Reshaping a minibinder against 6-carboxy-5,6,7,8-tetrahydropterin synthase

A tryptophan, with its broad indole ring, sits in a loop of 6-carboxy-5,6,7,8-tetrahydropterin synthase, near strands rich in histidine and glycine. This enzyme is our target, and the binder is a 64-residue miniprotein. All structures and binding effects described here come from computer prediction, with no laboratory test behind them.

Target sequence: MYELEKTFHFEAGHVLEYHDGKCRGPHGHSYTLTVKIRSNTLIASGPKMNMVQDFSDISAIVKPMIEKHLDHKWLNDSLNTKTPTTEVIVKWIYDYLEPRLPLLYSICISETASSKVTYTRS

Starting binder: QETLEERKEYFKKKMELLEYLRKNGIRGRSEFFVENGRHYFYYFYDNRVYKYYINKDFEIILVR

Computed backbone of the complex, before any changes:
């Protein structure tokens, strides 16, 4: 089993309109996005022979999604939700990428160095 | 109380500050929040924290 990992970054803001406590006001972060791909097989021939998937091809799919929907965005609007929690964000990204990256295993989002939310579909 | 439009204007100013820092080669990590009615923008670069706030006139102020 091979696993590929590519890390991306974006900046975004949001508000959690129905939450109480410390997360109630406008809030934002530099996010770290980690995309994991898994396969038992390698490409059999051609210029990408013996790769699972070229990292440049992964980037070519993920970066346009980030630019269009996430980076420098107010996530309440761009994700069409009143509660863009890290869990909502990570699942939205997974659902977006799944049909475009057939080997997708998991999506991980981090707002800080000390906390991460990972989503995978078993 | 802040309106939704005011919240988005503060967000816009925070993104402008971020782009300014990045254009000048200062590529770090940002965090922004509201505390006691004031809009803060923290920028983590080179093991330091650069602190700004955005006032009611939407001016960016460096905290020294």
């Amino acid at each position: 089993m091979y696993e590929l990992e590519k890390t991306f970054h974006f900046e975004a803001g949001h508000v959690l309109e129905y939450h109480d406590g410390k997360c109630r006001g406008p809030h934002g972060h530099s996010y770290t996005l980690t995309v994991k791909i898994r396969s038992n097989t390698l490409i059999a021939s051609g210029p990408k022979m013996n790769m699972v998937q070229d990292f440049s091809d992964i980037s070519a799919i993920v970066k346009p999604m980030i630019e269009k929907h996430l980076d420098h965005k107010w996530l309440n609007d761009s994700l069409n939700t009143k509660t863009p929690t890290t869990e909502v964000i990570v699942k939205w990204i997974y659902d977006y990428l799944e049909p475009r990256l057939p080997l997708l295993y998991s999506i991980c989002i981090s707002e800080t160095a000390s906390s991460k939310v990972t989503y995978t579909r078993s | 109380q802040e309106t939704l439009e005011e919240r988005k204007e503060y967000f816009k100013k925070k993104m402008e500050l971020l782009e300014y820092l990045r254009k000048n080669g200062i590529r770090g990590r940002s965090e922004f929040f509201v505390e006691n009615g004031r809009h803060y923008f923290y920028y983590f670069y080179d093991n330091r924290v650069y602190k700004y706030y955005i006032n009611k006139d939407f001016e960016i102020i460096l905290v020294r």

Each variant is built on the baseline, the best design so far, and compared with it. Mutations always refer to the binder. At the outset, the binder has no reliably predicted position on the target.

The first variant combines R29E, E31Y and F32M in the binder's first strand, and is predicted to be a poorer binder. Neither it nor the starting design settles convincingly on the target, so there are no contacts to explain the difference. The baseline stays.

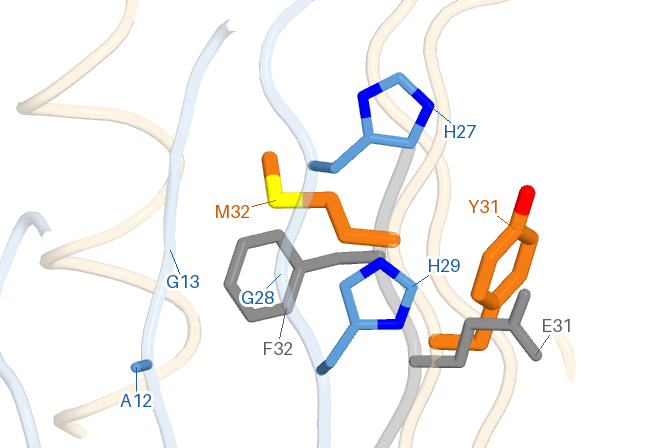
F32M and E31Y near target Gly13, His27, Gly28 and His29, with old side chains in gray, new ones in orange and target residues in blue. Here and below, any dashes link polar atoms that lie close in one sampled model; the text counts only contacts that most of the models share.

With S30F and F33Y in the same strand, the modelled interaction benefits greatly. A defined complex appears, in which binder Phe30 lies against target Glu11, Gly28, His29 and Ser30, and its backbone hydrogen-bonds to that serine as in a β-sheet. Binder Tyr33 meets target His27. The phenyl ring plausibly supplies a nonpolar cover that serine could not, though neither mutation is tested alone. Both enter the baseline.

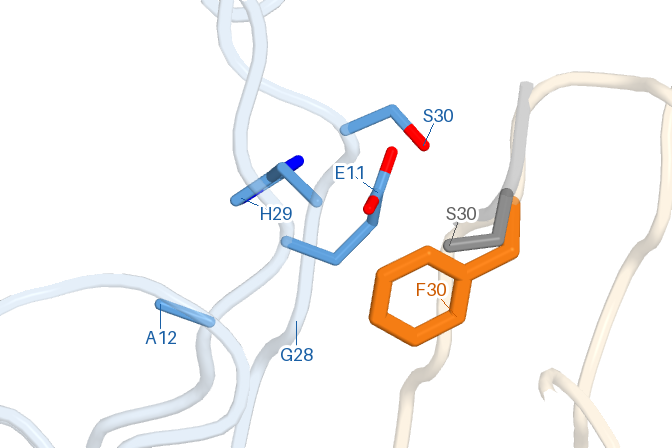
S30F beside target Glu11, Gly28, His29 and Ser30.

Next come F11Y in the first helix and F32Y and V34L in the first strand, which sharply weaken predicted binding. In the baseline, binder Phe11 nestles among target Ala12, Gly13, His72, Lys73 and Trp74. Binder Phe32 covers target Gly13, Pro26, His27 and Gly28, and binder Val34 rests on Pro26. The variant loses its defined placement. Every replacement adds bulk, but the cause cannot be singled out, and all are dropped.

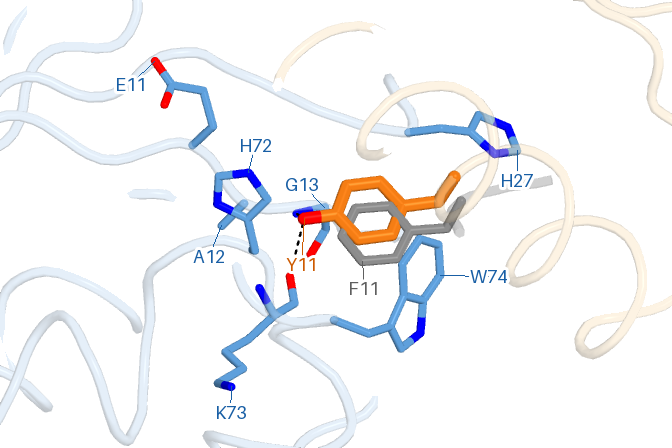
F11Y among target Ala12, Gly13, His72, Lys73 and Trp74.

One would expect the variant with E19Q and E31H to bind more weakly than the baseline. On the helix, Gln19 still touches target His72 but lacks the hydrogen bond made by Glu19. On the strand, where Glu31 only grazed the target, His31 hydrogen-bonds to target His29 and the Gly28 backbone. An acid may be the better partner for His72, and the added bonds do not earn this pair a place.

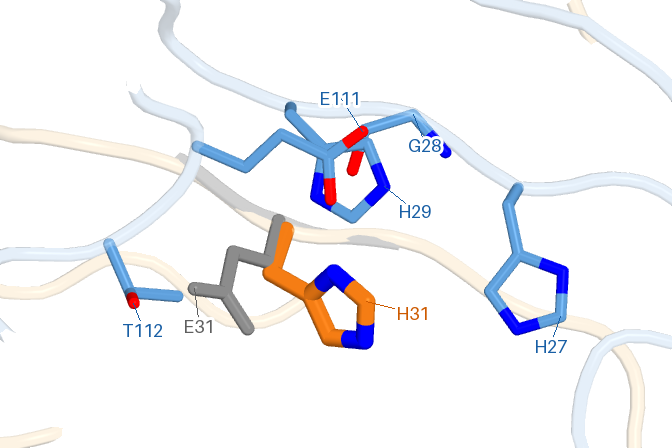
E31H near target Gly28, His29, Glu111 and Thr112.

For R7M, on the first helix, predicted affinity is higher. Arg7 touched only target Pro26, whereas Met7 also reaches Val15 and Trp74, and binder Leu4 now meets Trp74 too. A flexible, uncharged side chain seems to suit this nonpolar patch better than a charged one. As a lone mutation, R7M can take the credit, and it joins the baseline.

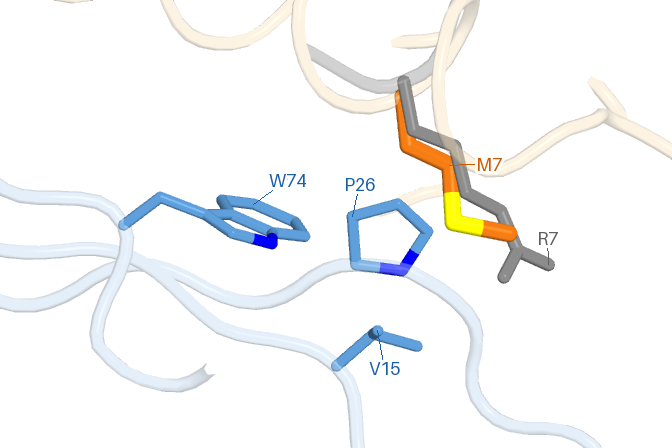
R7M beside target Val15, Pro26 and Trp74.

F32W, in the first strand, is predicted to leave a much poorer binder. The larger ring keeps target Pro26, His27 and Gly28, along with the backbone hydrogen bond to Gly28, and trades Gly13 for Trp74. That modest exchange does not readily explain so large a loss. Phe32 stays.

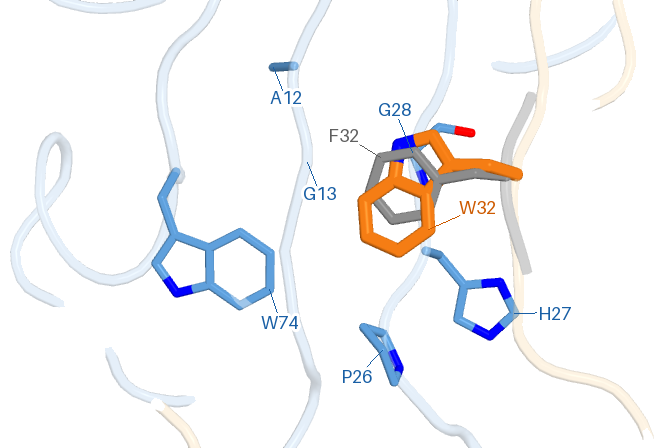
F32W among target Gly13, Pro26, His27, Gly28 and Trp74.

With E6Q, R22K and E59S, the computed interaction is essentially unaffected. Binder positions 6, in the first helix, and 59, in the fourth strand, make no lasting contact before or after. At helix position 22, lysine preserves arginine's salt bridge to target Glu11 while losing its close packing, which suggests that the charge is the useful part. The baseline is kept.

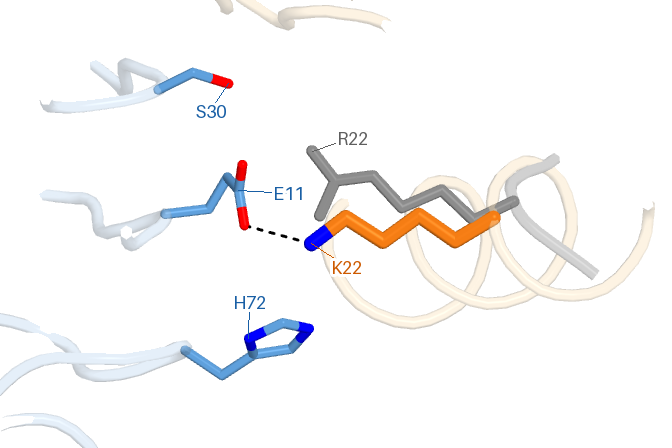
R22K near target Glu11, Ser30 and His72.

Combining E19D, F32W and E59S weakens predicted binding. Binder Asp19 retains both the hydrogen bond and the packing with target His72, Trp32 again swaps target Gly13 for Trp74, and Ser59 stays clear of the interface. Elsewhere, binder Met15 replaces Arg22 in lying against target Glu11, and binder Arg29 gains a hydrogen bond to the target Ser30 backbone. Given its result alone, F32W is the likeliest cause. The set is discarded.

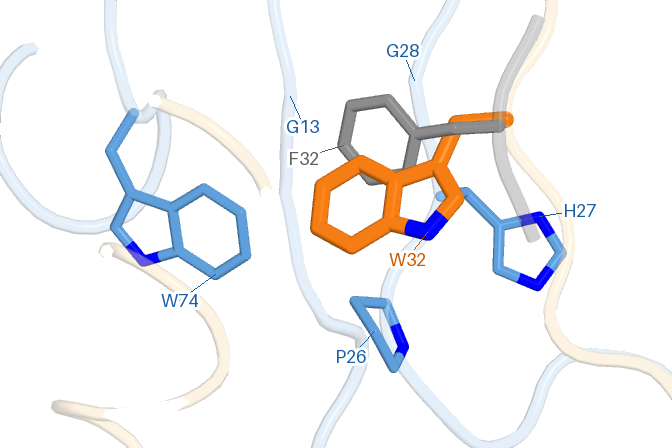
F32W near target Gly13, Pro26, Gly28 and Trp74.

The variant with E19D, Y42D and L62R is expected to bind more tightly. The shorter Asp19 keeps its hydrogen bond to target His72, though it no longer leans on the ring. Binder positions 42 and 62, in the second and fourth strands, have no persistent target contact with either residue. The contacts do not explain the gain, and all three mutations go forward together.

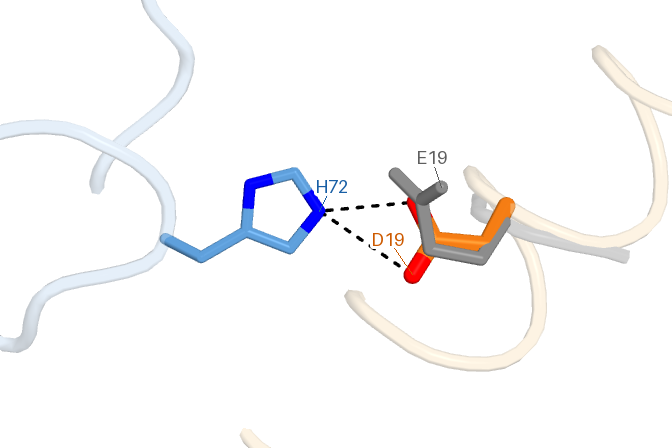
E19D beside target His72.

With K8E and F11H, both in the first helix, predicted affinity is far lower. Binder Lys8 lay along target Trp74 and formed a salt bridge with Asp77, while Phe11 filled the neighbouring niche. The variant can no longer be placed reliably. Glutamate would put like charges together, and histidine offers a smaller, more polar ring, so either could be responsible. Neither is kept.

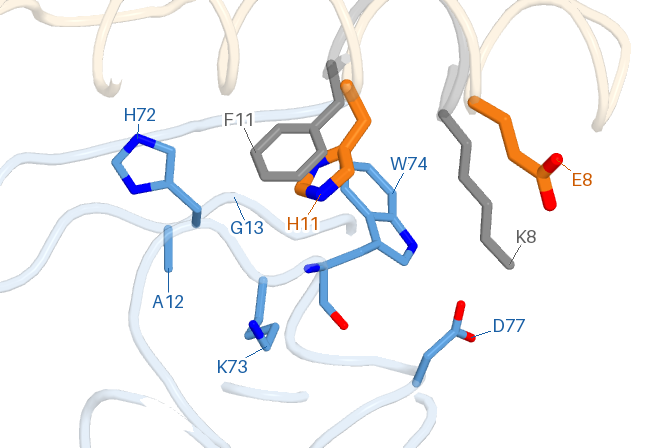
F11H and K8E, with the variant laid onto the earlier design's pose, near target Gly13, His72, Trp74 and Asp77.

L18F in the helix and F32I in the strand are predicted to leave the binder about as good as before. Phe18 keeps leucine's contact with target Glu11 and adds His72. Ile32 gives up target Gly13 and Pro26 but holds His27, Gly28 and the backbone bond. Binder Glu31 also gains a hydrogen bond to target His29. Gains and losses may cancel, or each may be small. The baseline stands.

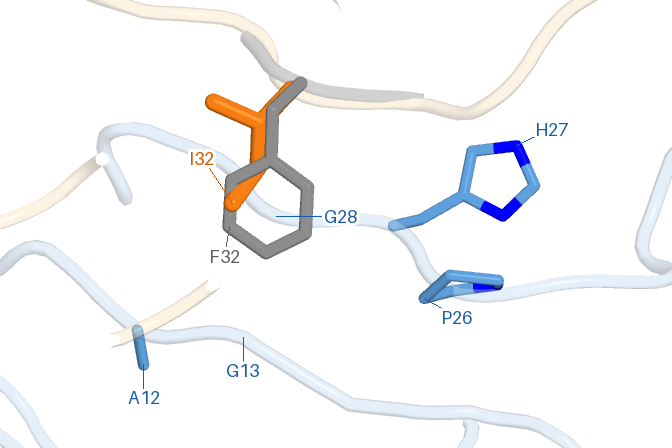
F32I beside target Gly13, Pro26, His27 and Gly28.

Under F11L, L18F and D19Q, all on the first helix, the modelled interaction suffers badly. The baseline's contacts from these positions, to the target's Trp74 niche, Glu11 and His72, give way to an uncertain placement. Earlier variants containing Phe18 or Gln19 still docked, so suspicion falls on Leu11, which lacks a flat aromatic face. This remains an inference, and the whole set is dropped.

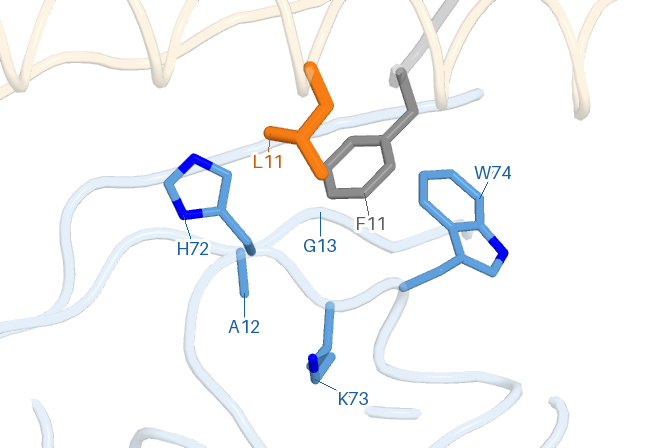
F11L among target Ala12, Gly13, His72, Lys73 and Trp74.

F32W alone, now on the baseline carrying Asp19, Asp42 and Arg62, greatly weakens predicted binding. Trp32 makes the same trade of target Gly13 for Trp74. Binder Glu31 gains a hydrogen bond to target His29, while binder Arg22 loses its packing against Glu11. Again the contacts say little about the size of the drop, and the baseline is retained.

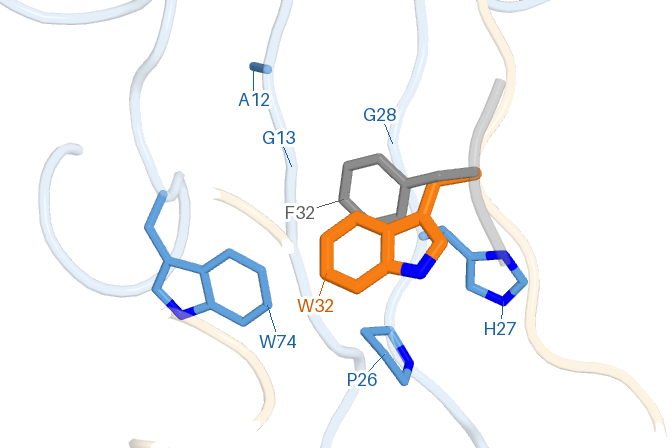
F32W with target Gly13, Pro26, His27, Gly28 and Trp74.

One would expect L18R, R27W and Y33H together to bind far more weakly. On the helix, Arg18 keeps leucine's contact with target Glu11 and adds salt bridges to Glu11 and Asp71. In the binder's loop, Trp27 loses the faint touch that Arg27 had with target His9 and Glu11. Strand position 33 only brushes the target either way. Binder Arg22 and Phe30 lose packing against target Glu11 and Ser30, respectively. New salt bridges evidently do not guarantee a gain, and the variant is set aside.

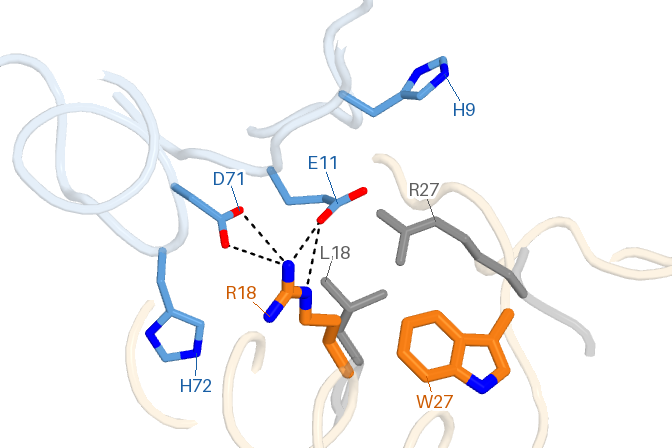
L18R and R27W near target His9, Glu11, Asp71 and His72.

For K8R in the helix and K29 in place of the strand's arginine, R29K, predicted affinity is similar. Binder Arg8 reproduces lysine's contact with target Trp74 and its salt bridge to Asp77, and Lys29 rests on target Ser30 as arginine did. Binder Leu4 slips off Trp74. Either long, positive side chain appears to serve at these positions, and the baseline is unchanged.

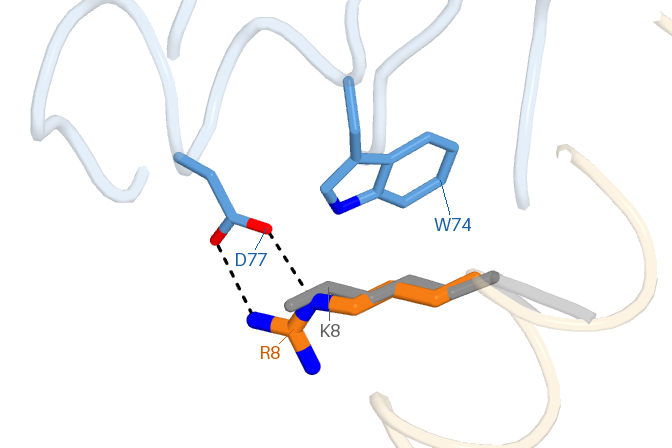
K8R beside target Trp74 and Asp77.

L4I and K14V in the first helix, together with F32W, are predicted to make a better binder. Ile4 touches target Glu17, where Leu4 touched Trp74, and position 14 stays out of steady contact. Trp32 again exchanges target Gly13 for Trp74, and binder Glu31 bonds to target His29. Those last changes also appeared when F32W fared badly alone, so its effect seems to depend on the helix mutations, in a way the contacts leave unexplained. All three enter the baseline.

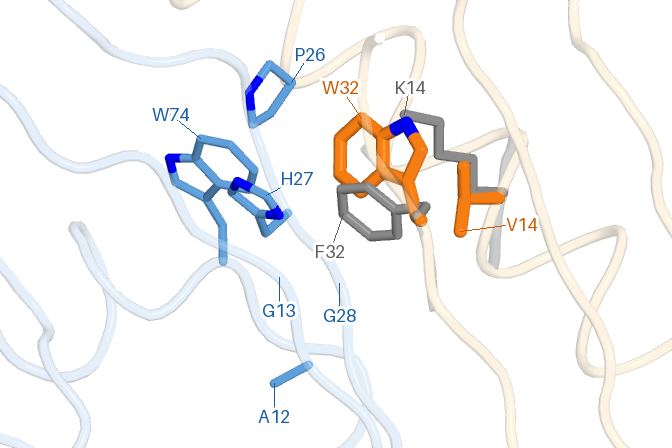
F32W and K14V, shown with target Gly13, Pro26, His27, Gly28 and Trp74.

With M15L, on the first helix, the computed interaction is about the same. Leucine lies against target His72 as methionine did, although binder Arg22 loses its packing against target Glu11. Either nonpolar side chain seems adequate here, and Met15 stays.

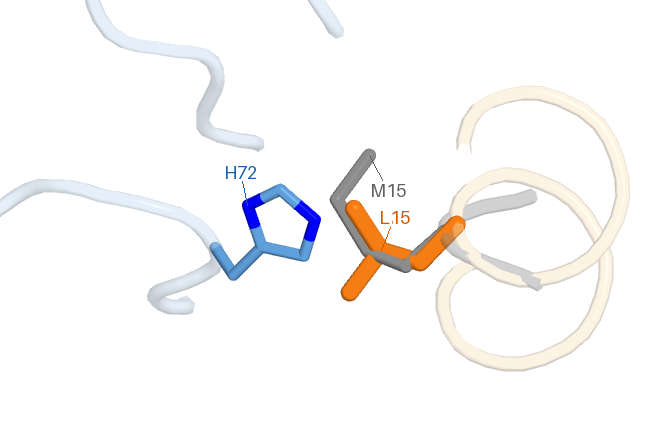
M15L beside target His72.

F11Y, F30V and W32M together weaken predicted binding. Binder Tyr11 keeps the contacts of Phe11 and adds hydrogen bonds to the backbone of target Gly13 and Lys73, so tyrosine can fit here. On the strand, Val30 and Met32 retain their backbone bonds, but Val30 loses the phenyl ring's packing and Met32 touches only target Gly28. Binder Ile4 also leaves target Glu17. The smaller strand side chains probably give up more than the tyrosine adds, and the baseline is kept.

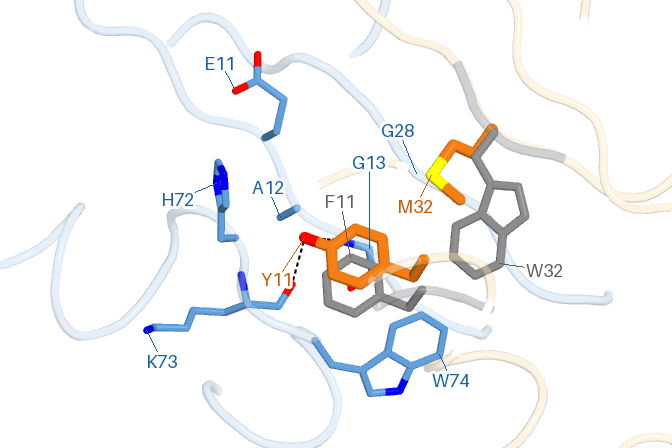
F11Y and W32M near target Gly13, Gly28, Lys73 and Trp74.

The best design carries L4I, R7M, K14V, E19D, S30F, F32W, F33Y, Y42D and L62R. It has a confidently modelled interface and is predicted to bind far better than the start.

Final binder: QETIEEMKEYFKKVMELLDYLRKNGIRGRFEWYVENGRHYFDYFYDNRVYKYYINKDFEIIRVR

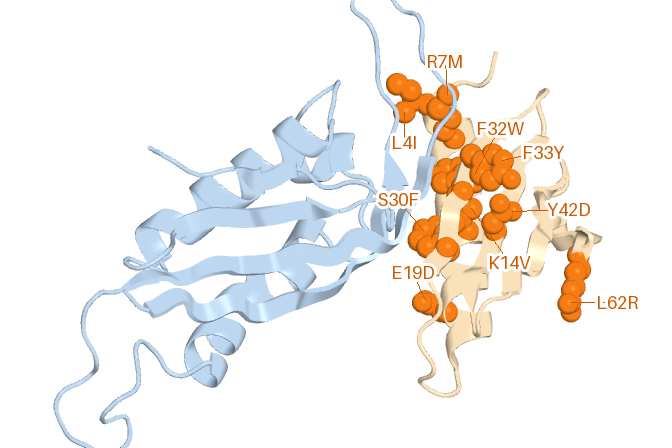
The whole final complex, with the target in pale blue, the binder in pale orange and side chains that differ from the start as orange spheres.

The predictions favor a binder that meets this target with a helix and a strand. On the helix, they favor methionine at 7 for target Val15, Pro26 and Trp74, lysine or arginine at 8 for Trp74 and Asp77, and phenylalanine at 11 for the niche between Gly13 and Trp74. Target His72 is served by a nonpolar residue at 15 and an acid at 19. Target Glu11 takes a nonpolar contact from 18 and salt bridges from positive residues at 22 and loop position 27.

On the strand, the predictions favor backbone pairing with target Gly28 and Ser30, covered by phenylalanine at 30 and a large nonpolar residue at 32. Tryptophan at 32 is favored only in the company of Ile4 and Val14. Judging from combined mutations, it is best to avoid a negative charge at 8, histidine or leucine at 11, and shrinking both strand rings at once. Extra hydrogen bonds or salt bridges are no reason to expect tighter binding when they come at the cost of packing.